A glutamate flanked by arginines marked the helical site recognized by this antibody Fv. The target was a response regulator transcription factor from Cellulomonas, possibly just one domain of it. All structures were computed, and the effect of each change was deduced from how a predictive model rated the interface, with nothing measured.

Target sequence: MRAGEQVLDPKVTGVVVSQWRAWAAGRSTPEPSGGGGLALAVASLTQREREVLIAVARGGSNPDVADQLGVGEATVKAHVHALLRKLGCTTRTQLVVAAYESGLITVGH

Starting Fv: VH: EVQLQESGPGLVQPSQSLSITCTVSGFSLTSNRVHWVRQSPGKGLEWLGVIYPIGVSDYNAAFISRLSISKDNSKSQVFFKMNSLQTNDTAIYFCVRAKLGTNAFDYWGQGTLVTVSA VL: DVLMTQTPLSLPVSLGDQASISCRSSQTLLDDFGDNYLEWYLQKPGQSPKLLIYKASNRASGVPDRFSGSGSGTDFTLKISRVEAADLGVYYCFQNYYTPLTFGGGTKLEIK

Numbering ran sequentially along each chain, following no antibody scheme. Binder residues carry a VH or VL label, and unlabelled residues belong to the target.

In the starting model, VH Arg33 of CDR-H1 formed a salt bridge with Glu51 while lying near the like-charged Arg48. CDR-H2 covered Ile54 and Arg58 and paired VH Asp58 with Arg50, while CDR-H3 met the loop at Leu69 and Gly70. CDR-L3 ran along Leu45 to Gln47, and CDR-L1 reached the helix bearing Thr75 and Ala78.

## Round 1: VL F33Y

VL F33Y was predicted to diminish binding sharply. VL Phe33, in CDR-L1, had rested against Thr75 and Ala78, but the tyrosine variant could not be placed reliably. Tyrosine adds only a hydroxyl, which may have been crowded or left without a partner on this largely nonpolar patch.

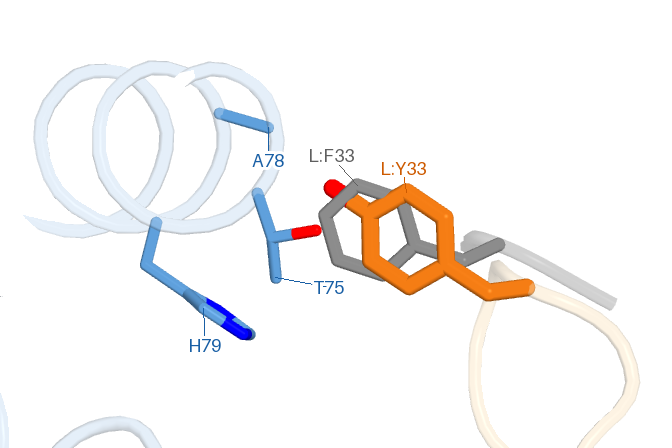
VL F33Y beside Thr75, Ala78 and His79, with the old side chain gray, the new one orange and target residues blue. Only one of the repeated predictions is pictured each time, with dashes for its possible hydrogen bonds; the description keeps to bonds found in a majority of the models.

## Round 2: VL F33D

With VL F33D, the modelled interface deteriorated severely, and again no dependable arrangement emerged. Aspartate removed the ring that had covered Thr75 and Ala78 and introduced a charge that is costly to bury. Both substitutions suggested a preference for a wholly nonpolar side chain here, so the starting Fv remained the best design so far.

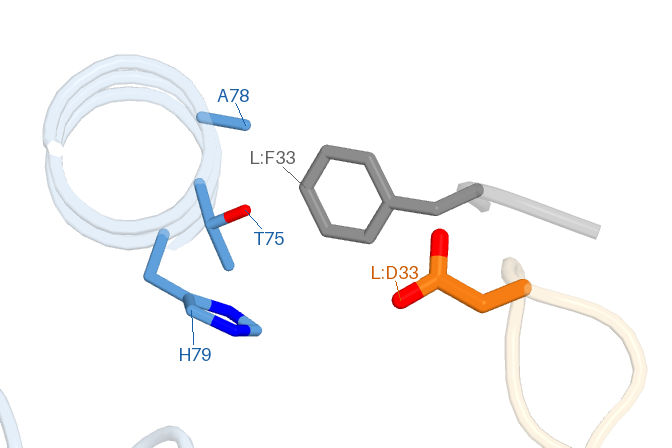
VL F33D with target Thr75, Ala78 and His79.

## Round 3: VH S57G+L100R

VH S57G+L100R was predicted to boost binding. In CDR-H3, VH Leu100 had lain against Leu69 and Gly70. Arginine kept the Gly70 contact and reached Asp67, forming a salt bridge and a hydrogen bond to its backbone. In CDR-H2, VH Ser57 had lacked a consistent partner, and glycine merely grazed Leu104. The Fv moved, separating VH Ile54 from the target's Ile54.

The new charge pair offered a plausible explanation, but neither change was tested alone. Both were carried forward.

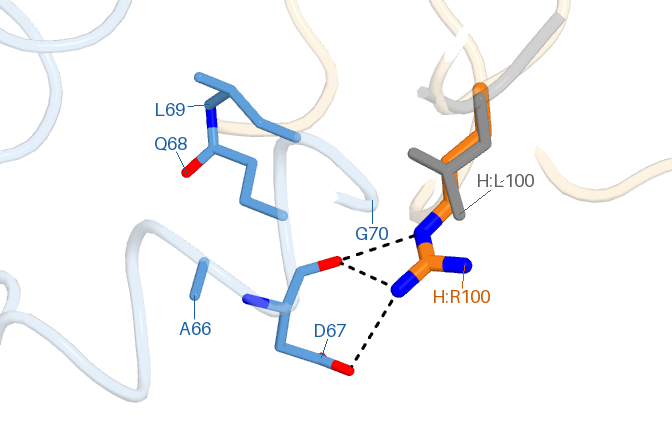
VH L100R with target residues Ala66 to Gly70.

## Round 4: VH V56P+Y59M

The CDR-H2 pair VH V56P+Y59M was predicted to destabilize the complex relative to the round 3 design. Proline extended the Ile54 contact of VH Val56 to Arg58 and Ile105, while neither residue at VH 59 steadily engaged the target. As the Fv repositioned, VL Asn96 gained hydrogen bonds to Gln47 and VH Arg33 moved away from Arg48, but VH Ile54 lost Arg58 and VH Arg100 lost Gly70.

Proline's rigid backbone may have reshaped the loop, although the methionine could also have contributed. The pair was dropped.

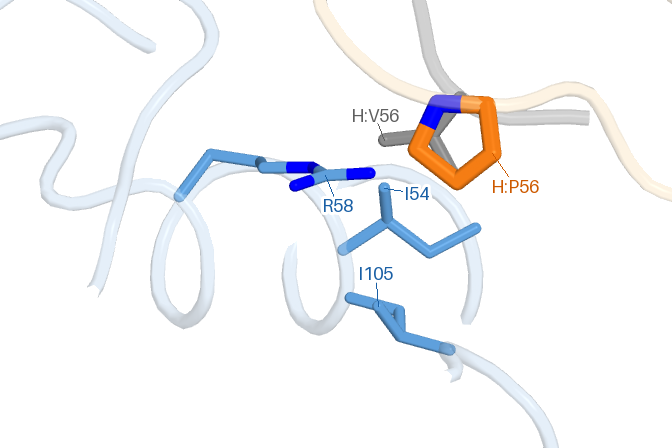
VH V56P with target Ile54, Arg58 and Ile105.

## Round 5: VH H35F+D58G

A large loss of binding was predicted for VH H35F+D58G, whose position on the target became uncertain. VH His35, in CDR-H1, had only brushed Gln47, whereas VH Asp58 had formed the salt bridge with Arg50. Glycine could not supply that charge, and the bulkier phenylalanine might have disturbed the neighbouring loops. Their effects could not be separated.

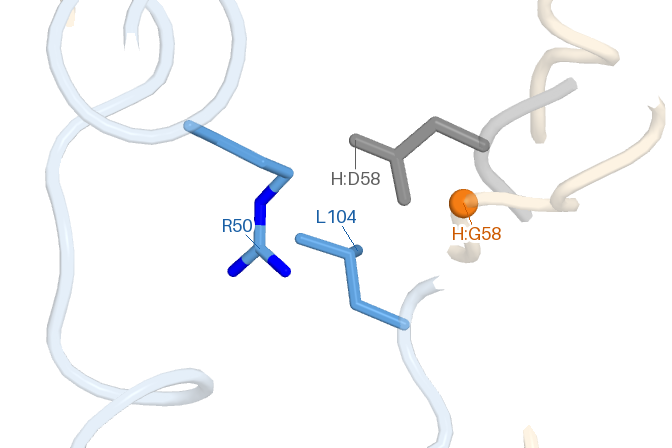
VH D58G with target Arg50 and Leu104.

## Round 6: VH G101V

VH G101V left predicted binding essentially unchanged and was not adopted. The backbone of VH Gly101, in CDR-H3, had hydrogen-bonded to Arg48 and to the backbone of Leu69. Valine gave up both bonds and leaned on Gly70, while a shift of the Fv let VH Asn103 hydrogen-bond to Gln47. These gains apparently offset the losses.

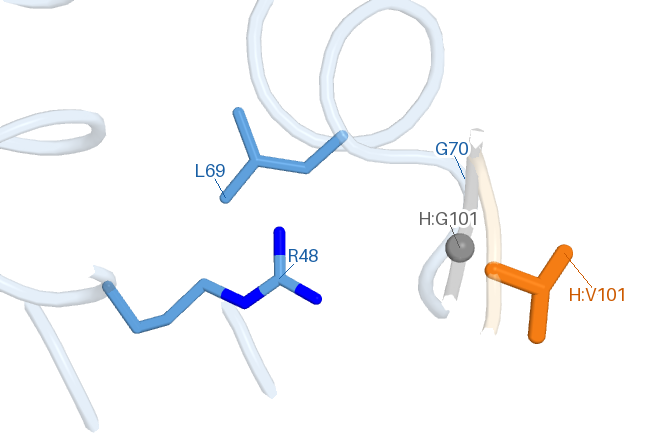
VH G101V with target Arg48, Leu69 and Gly70.

## Round 7: VH V56L

The modelled interface deteriorated greatly with VH V56L. Valine had sat against the target's Ile54, but leucine yielded no trustworthy placement from which to read contacts. Since both are hydrophobic, shape or backbone preference may have mattered, though the size of the loss went unexplained.

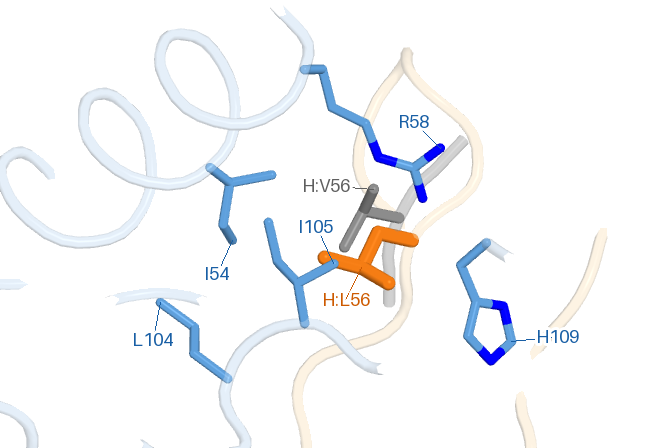
VH V56L with target Ile54, Arg58, Leu104, Ile105 and His109.

## Round 8: VH G101Q

VH G101Q was predicted neither to stabilize nor to destabilize the complex appreciably. Glutamine preserved the backbone hydrogen bond to Arg48, lost the one to Leu69 and contacted Gly70. The Fv adjusted, and VL Thr99 gained a hydrogen bond to Arg50. As with valine, the loop seemed to accommodate a side chain without profiting from it, and glycine stayed.

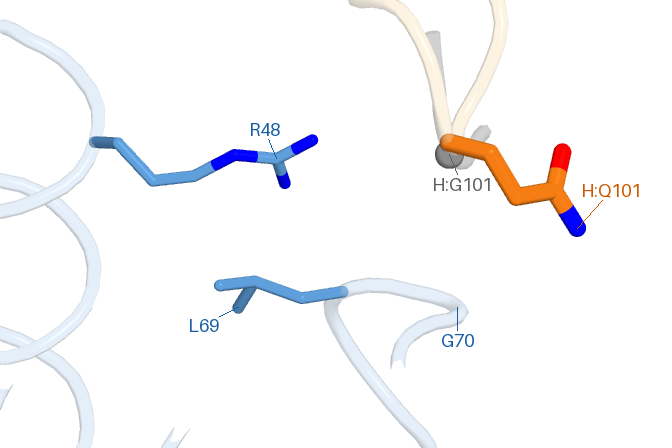
VH G101Q with target Arg48, Leu69 and Gly70.

## Round 9: VH P53K+G101M

VH P53K+G101M was predicted to destabilize the complex substantially. VH Pro53, in CDR-H2, had made only glancing contact with Glu51 and Gln68, whereas lysine lay along Gln68 and hydrogen-bonded to its backbone. Methionine exchanged both backbone bonds of VH Gly101 for contact with Gly70. In the altered orientation, VH Ile54 regained the target's Ile54.

Valine had made a similar exchange at VH 101 without penalty, which cast some suspicion on removing the proline. Neither change was isolated, however, and neither was kept.

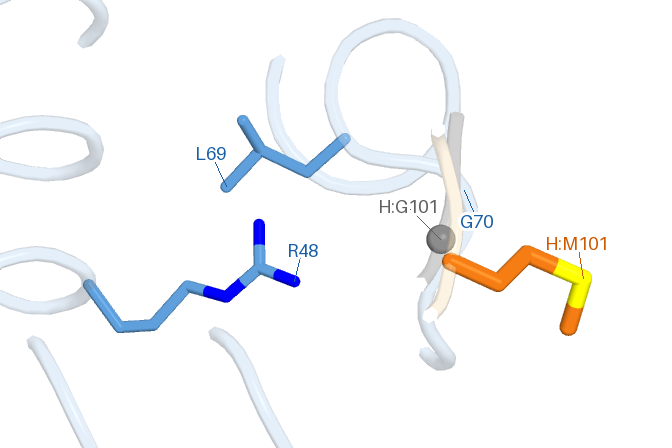
VH G101M with target Arg48, Leu69 and Gly70.

## Round 10: VH V56Y

VH V56Y was predicted to diminish binding. Where valine had touched Ile54, tyrosine also reached Arg58 and Ile105 and hydrogen-bonded to the backbone of Thr106. The Fv resettled, bringing VH Ile54 against the target's Ile54 and Ala55. These added contacts did not account for the decline. All the VH 56 variants had now fared worse than valine, hinting that its compact, branched shape suited the loop.

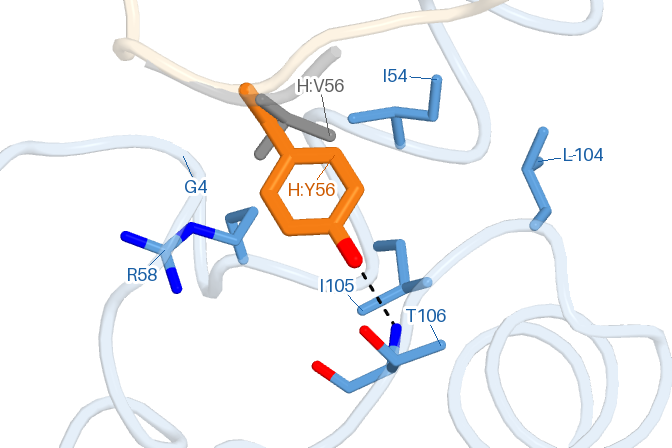
VH V56Y with target Gly4, Ile54, Arg58, Leu104, Ile105 and Thr106.

## Round 11: VH R33L+D58E

Under VH R33L+D58E, the modelled interface deteriorated drastically, leaving no reliable view of the complex. Both positions had formed salt bridges, VH Arg33 with Glu51 and VH Asp58 with Arg50. Leucine removed the first partner's charge, while glutamate kept the second's on a longer side chain. The lost positive charge seemed the likelier cause, but the pair could not establish that.

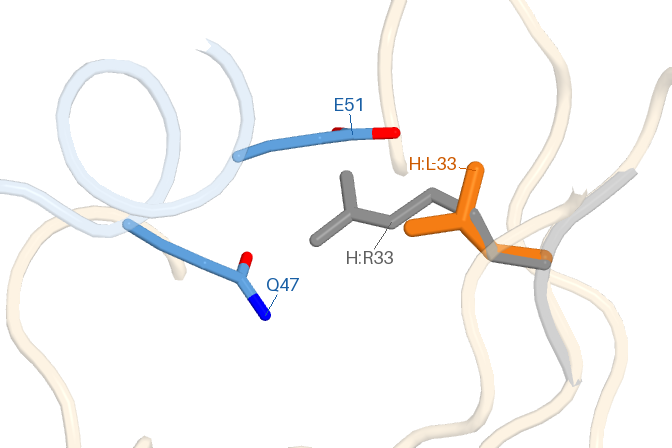
VH R33L, with the variant laid onto the earlier design's pose, beside target Gln47 and Glu51.

## Round 12: VH R33E

VH R33E alone was predicted to diminish binding severely, and the Fv again could not be located with confidence. Arginine had paired with Glu51, so glutamate would have turned an attraction into a repulsion. Any benefit from facing Arg48 was evidently insufficient, implying that Glu51 set the charge preference. The round 3 design remained the best design so far.

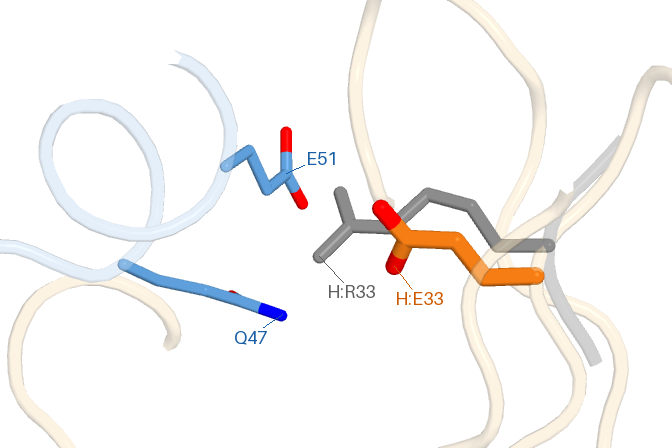
VH R33E with target Gln47 and Glu51.

## Round 13: VH R33K

VH R33K was predicted to stabilize the complex. Lysine retained the contact and salt bridge with Glu51, added a hydrogen bond to Gln47 and no longer sat close to Arg48. With the accompanying movement, VH Ile54 met the target's Ile54, VH Val56 reached Ile105, and VH Arg100 hydrogen-bonded to the backbone of Gln68.

The smaller charged group probably satisfied Glu51 with less repulsion from Arg48, consistent with the losses seen when this position was neutral or acidic. The variant became the best design so far.

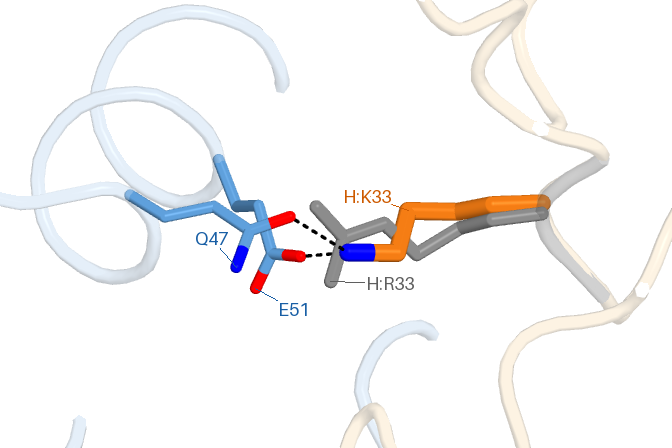
VH R33K, with the old binder laid onto the new pose, beside target Gln47 and Glu51.

## Round 14: VL Y97F

The modelled interface held steady with VL Y97F, and the change was not retained. Like tyrosine, phenylalanine at this CDR-L3 position rested on Thr46 and made a backbone-to-backbone hydrogen bond with Gln47. Nearby, VL Phe33 picked up His79. Neither interaction at VL 97 required the hydroxyl, which presumably made it dispensable.

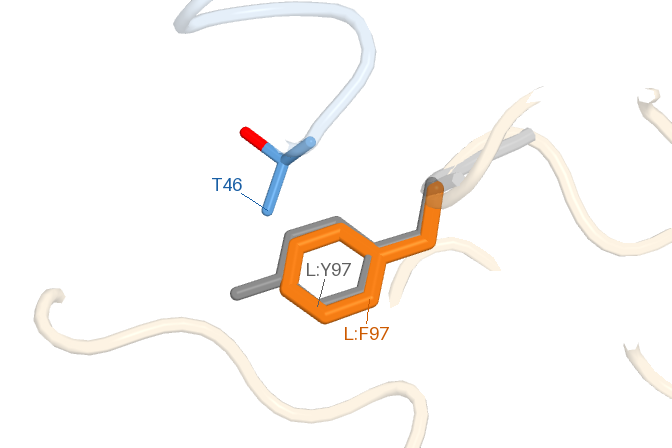
VL Y97F with target Thr46.

## Round 15: VH I54Q

Added to the round 13 design, VH I54Q was predicted to boost binding and was kept. Glutamine, in CDR-H2, maintained the contacts with the target's Ile54 and Arg58, although a backbone hydrogen bond to Arg58 disappeared. Meanwhile, the backbone of VH Thr30 hydrogen-bonded to Gln68, and VH Pro53 settled against the same residue. A flexible, polar side chain may have suited this partly charged surface and let the loops approach Gln68.

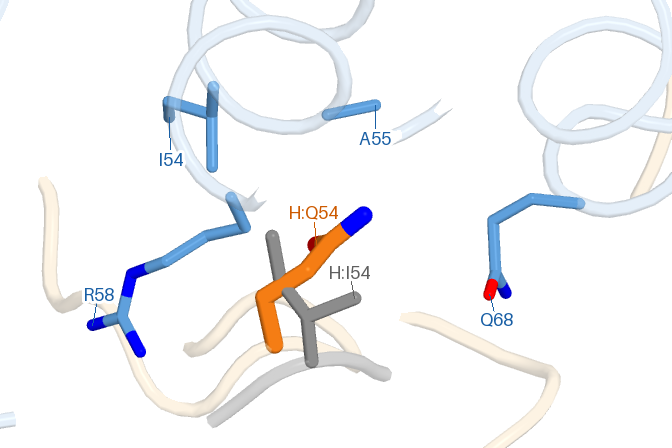
VH I54Q with target Ile54, Ala55, Arg58 and Gln68.

## The resulting design

The best design overall carried VH R33K+I54Q+S57G+L100R and an unaltered VL. Its confidently modelled interface was greatly improved over the start.

Final Fv: VH: EVQLQESGPGLVQPSQSLSITCTVSGFSLTSNKVHWVRQSPGKGLEWLGVIYPQGVGDYNAAFISRLSISKDNSKSQVFFKMNSLQTNDTAIYFCVRAKRGTNAFDYWGQGTLVTVSA VL: DVLMTQTPLSLPVSLGDQASISCRSSQTLLDDFGDNYLEWYLQKPGQSPKLLIYKASNRASGVPDRFSGSGSGTDFTLKISRVEAADLGVYYCFQNYYTPLTFGGGTKLEIK

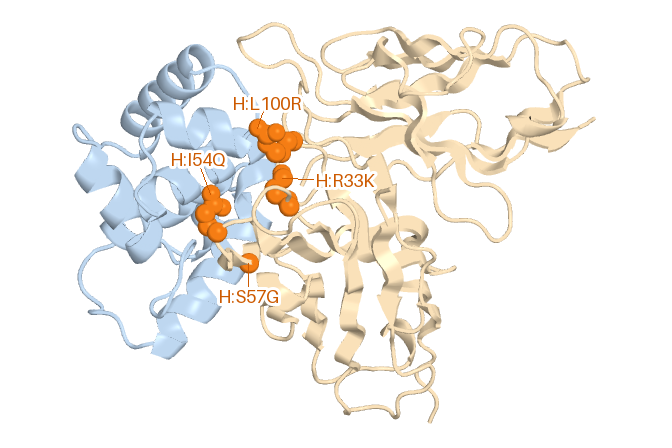
The whole final complex, with the target pale blue, the binder pale orange and side chains that differ from the start as orange spheres.

## What the predictions favored

The predictions favored a positive charge facing Glu51 from VH 33, with lysine preferred to arginine beside Arg48. VH Asp58 supplied the opposite charge for Arg50, though it was never varied alone. VH Arg100, introduced alongside VH Gly57, suited the Asp67 to Gly70 stretch. In the final model it bonded to the backbones of Asp67 and Gln68, without the earlier salt bridge.

Around the target's Ile54, the preferred residues were a compact valine at VH 56 and a polar glutamine at VH 54, next to the untested VH Tyr52. Thr75 and Ala78 were best served by nonpolar phenylalanine at VL 33. Either tyrosine or phenylalanine at VL 97 covered Thr46, and VH 101 tolerated valine or glutamine in place of glycine.

The predictions argued against an acidic residue at VH 33, a hydroxyl or acid at VL 33, and larger side chains at VH 56, even ones that touched more of the target.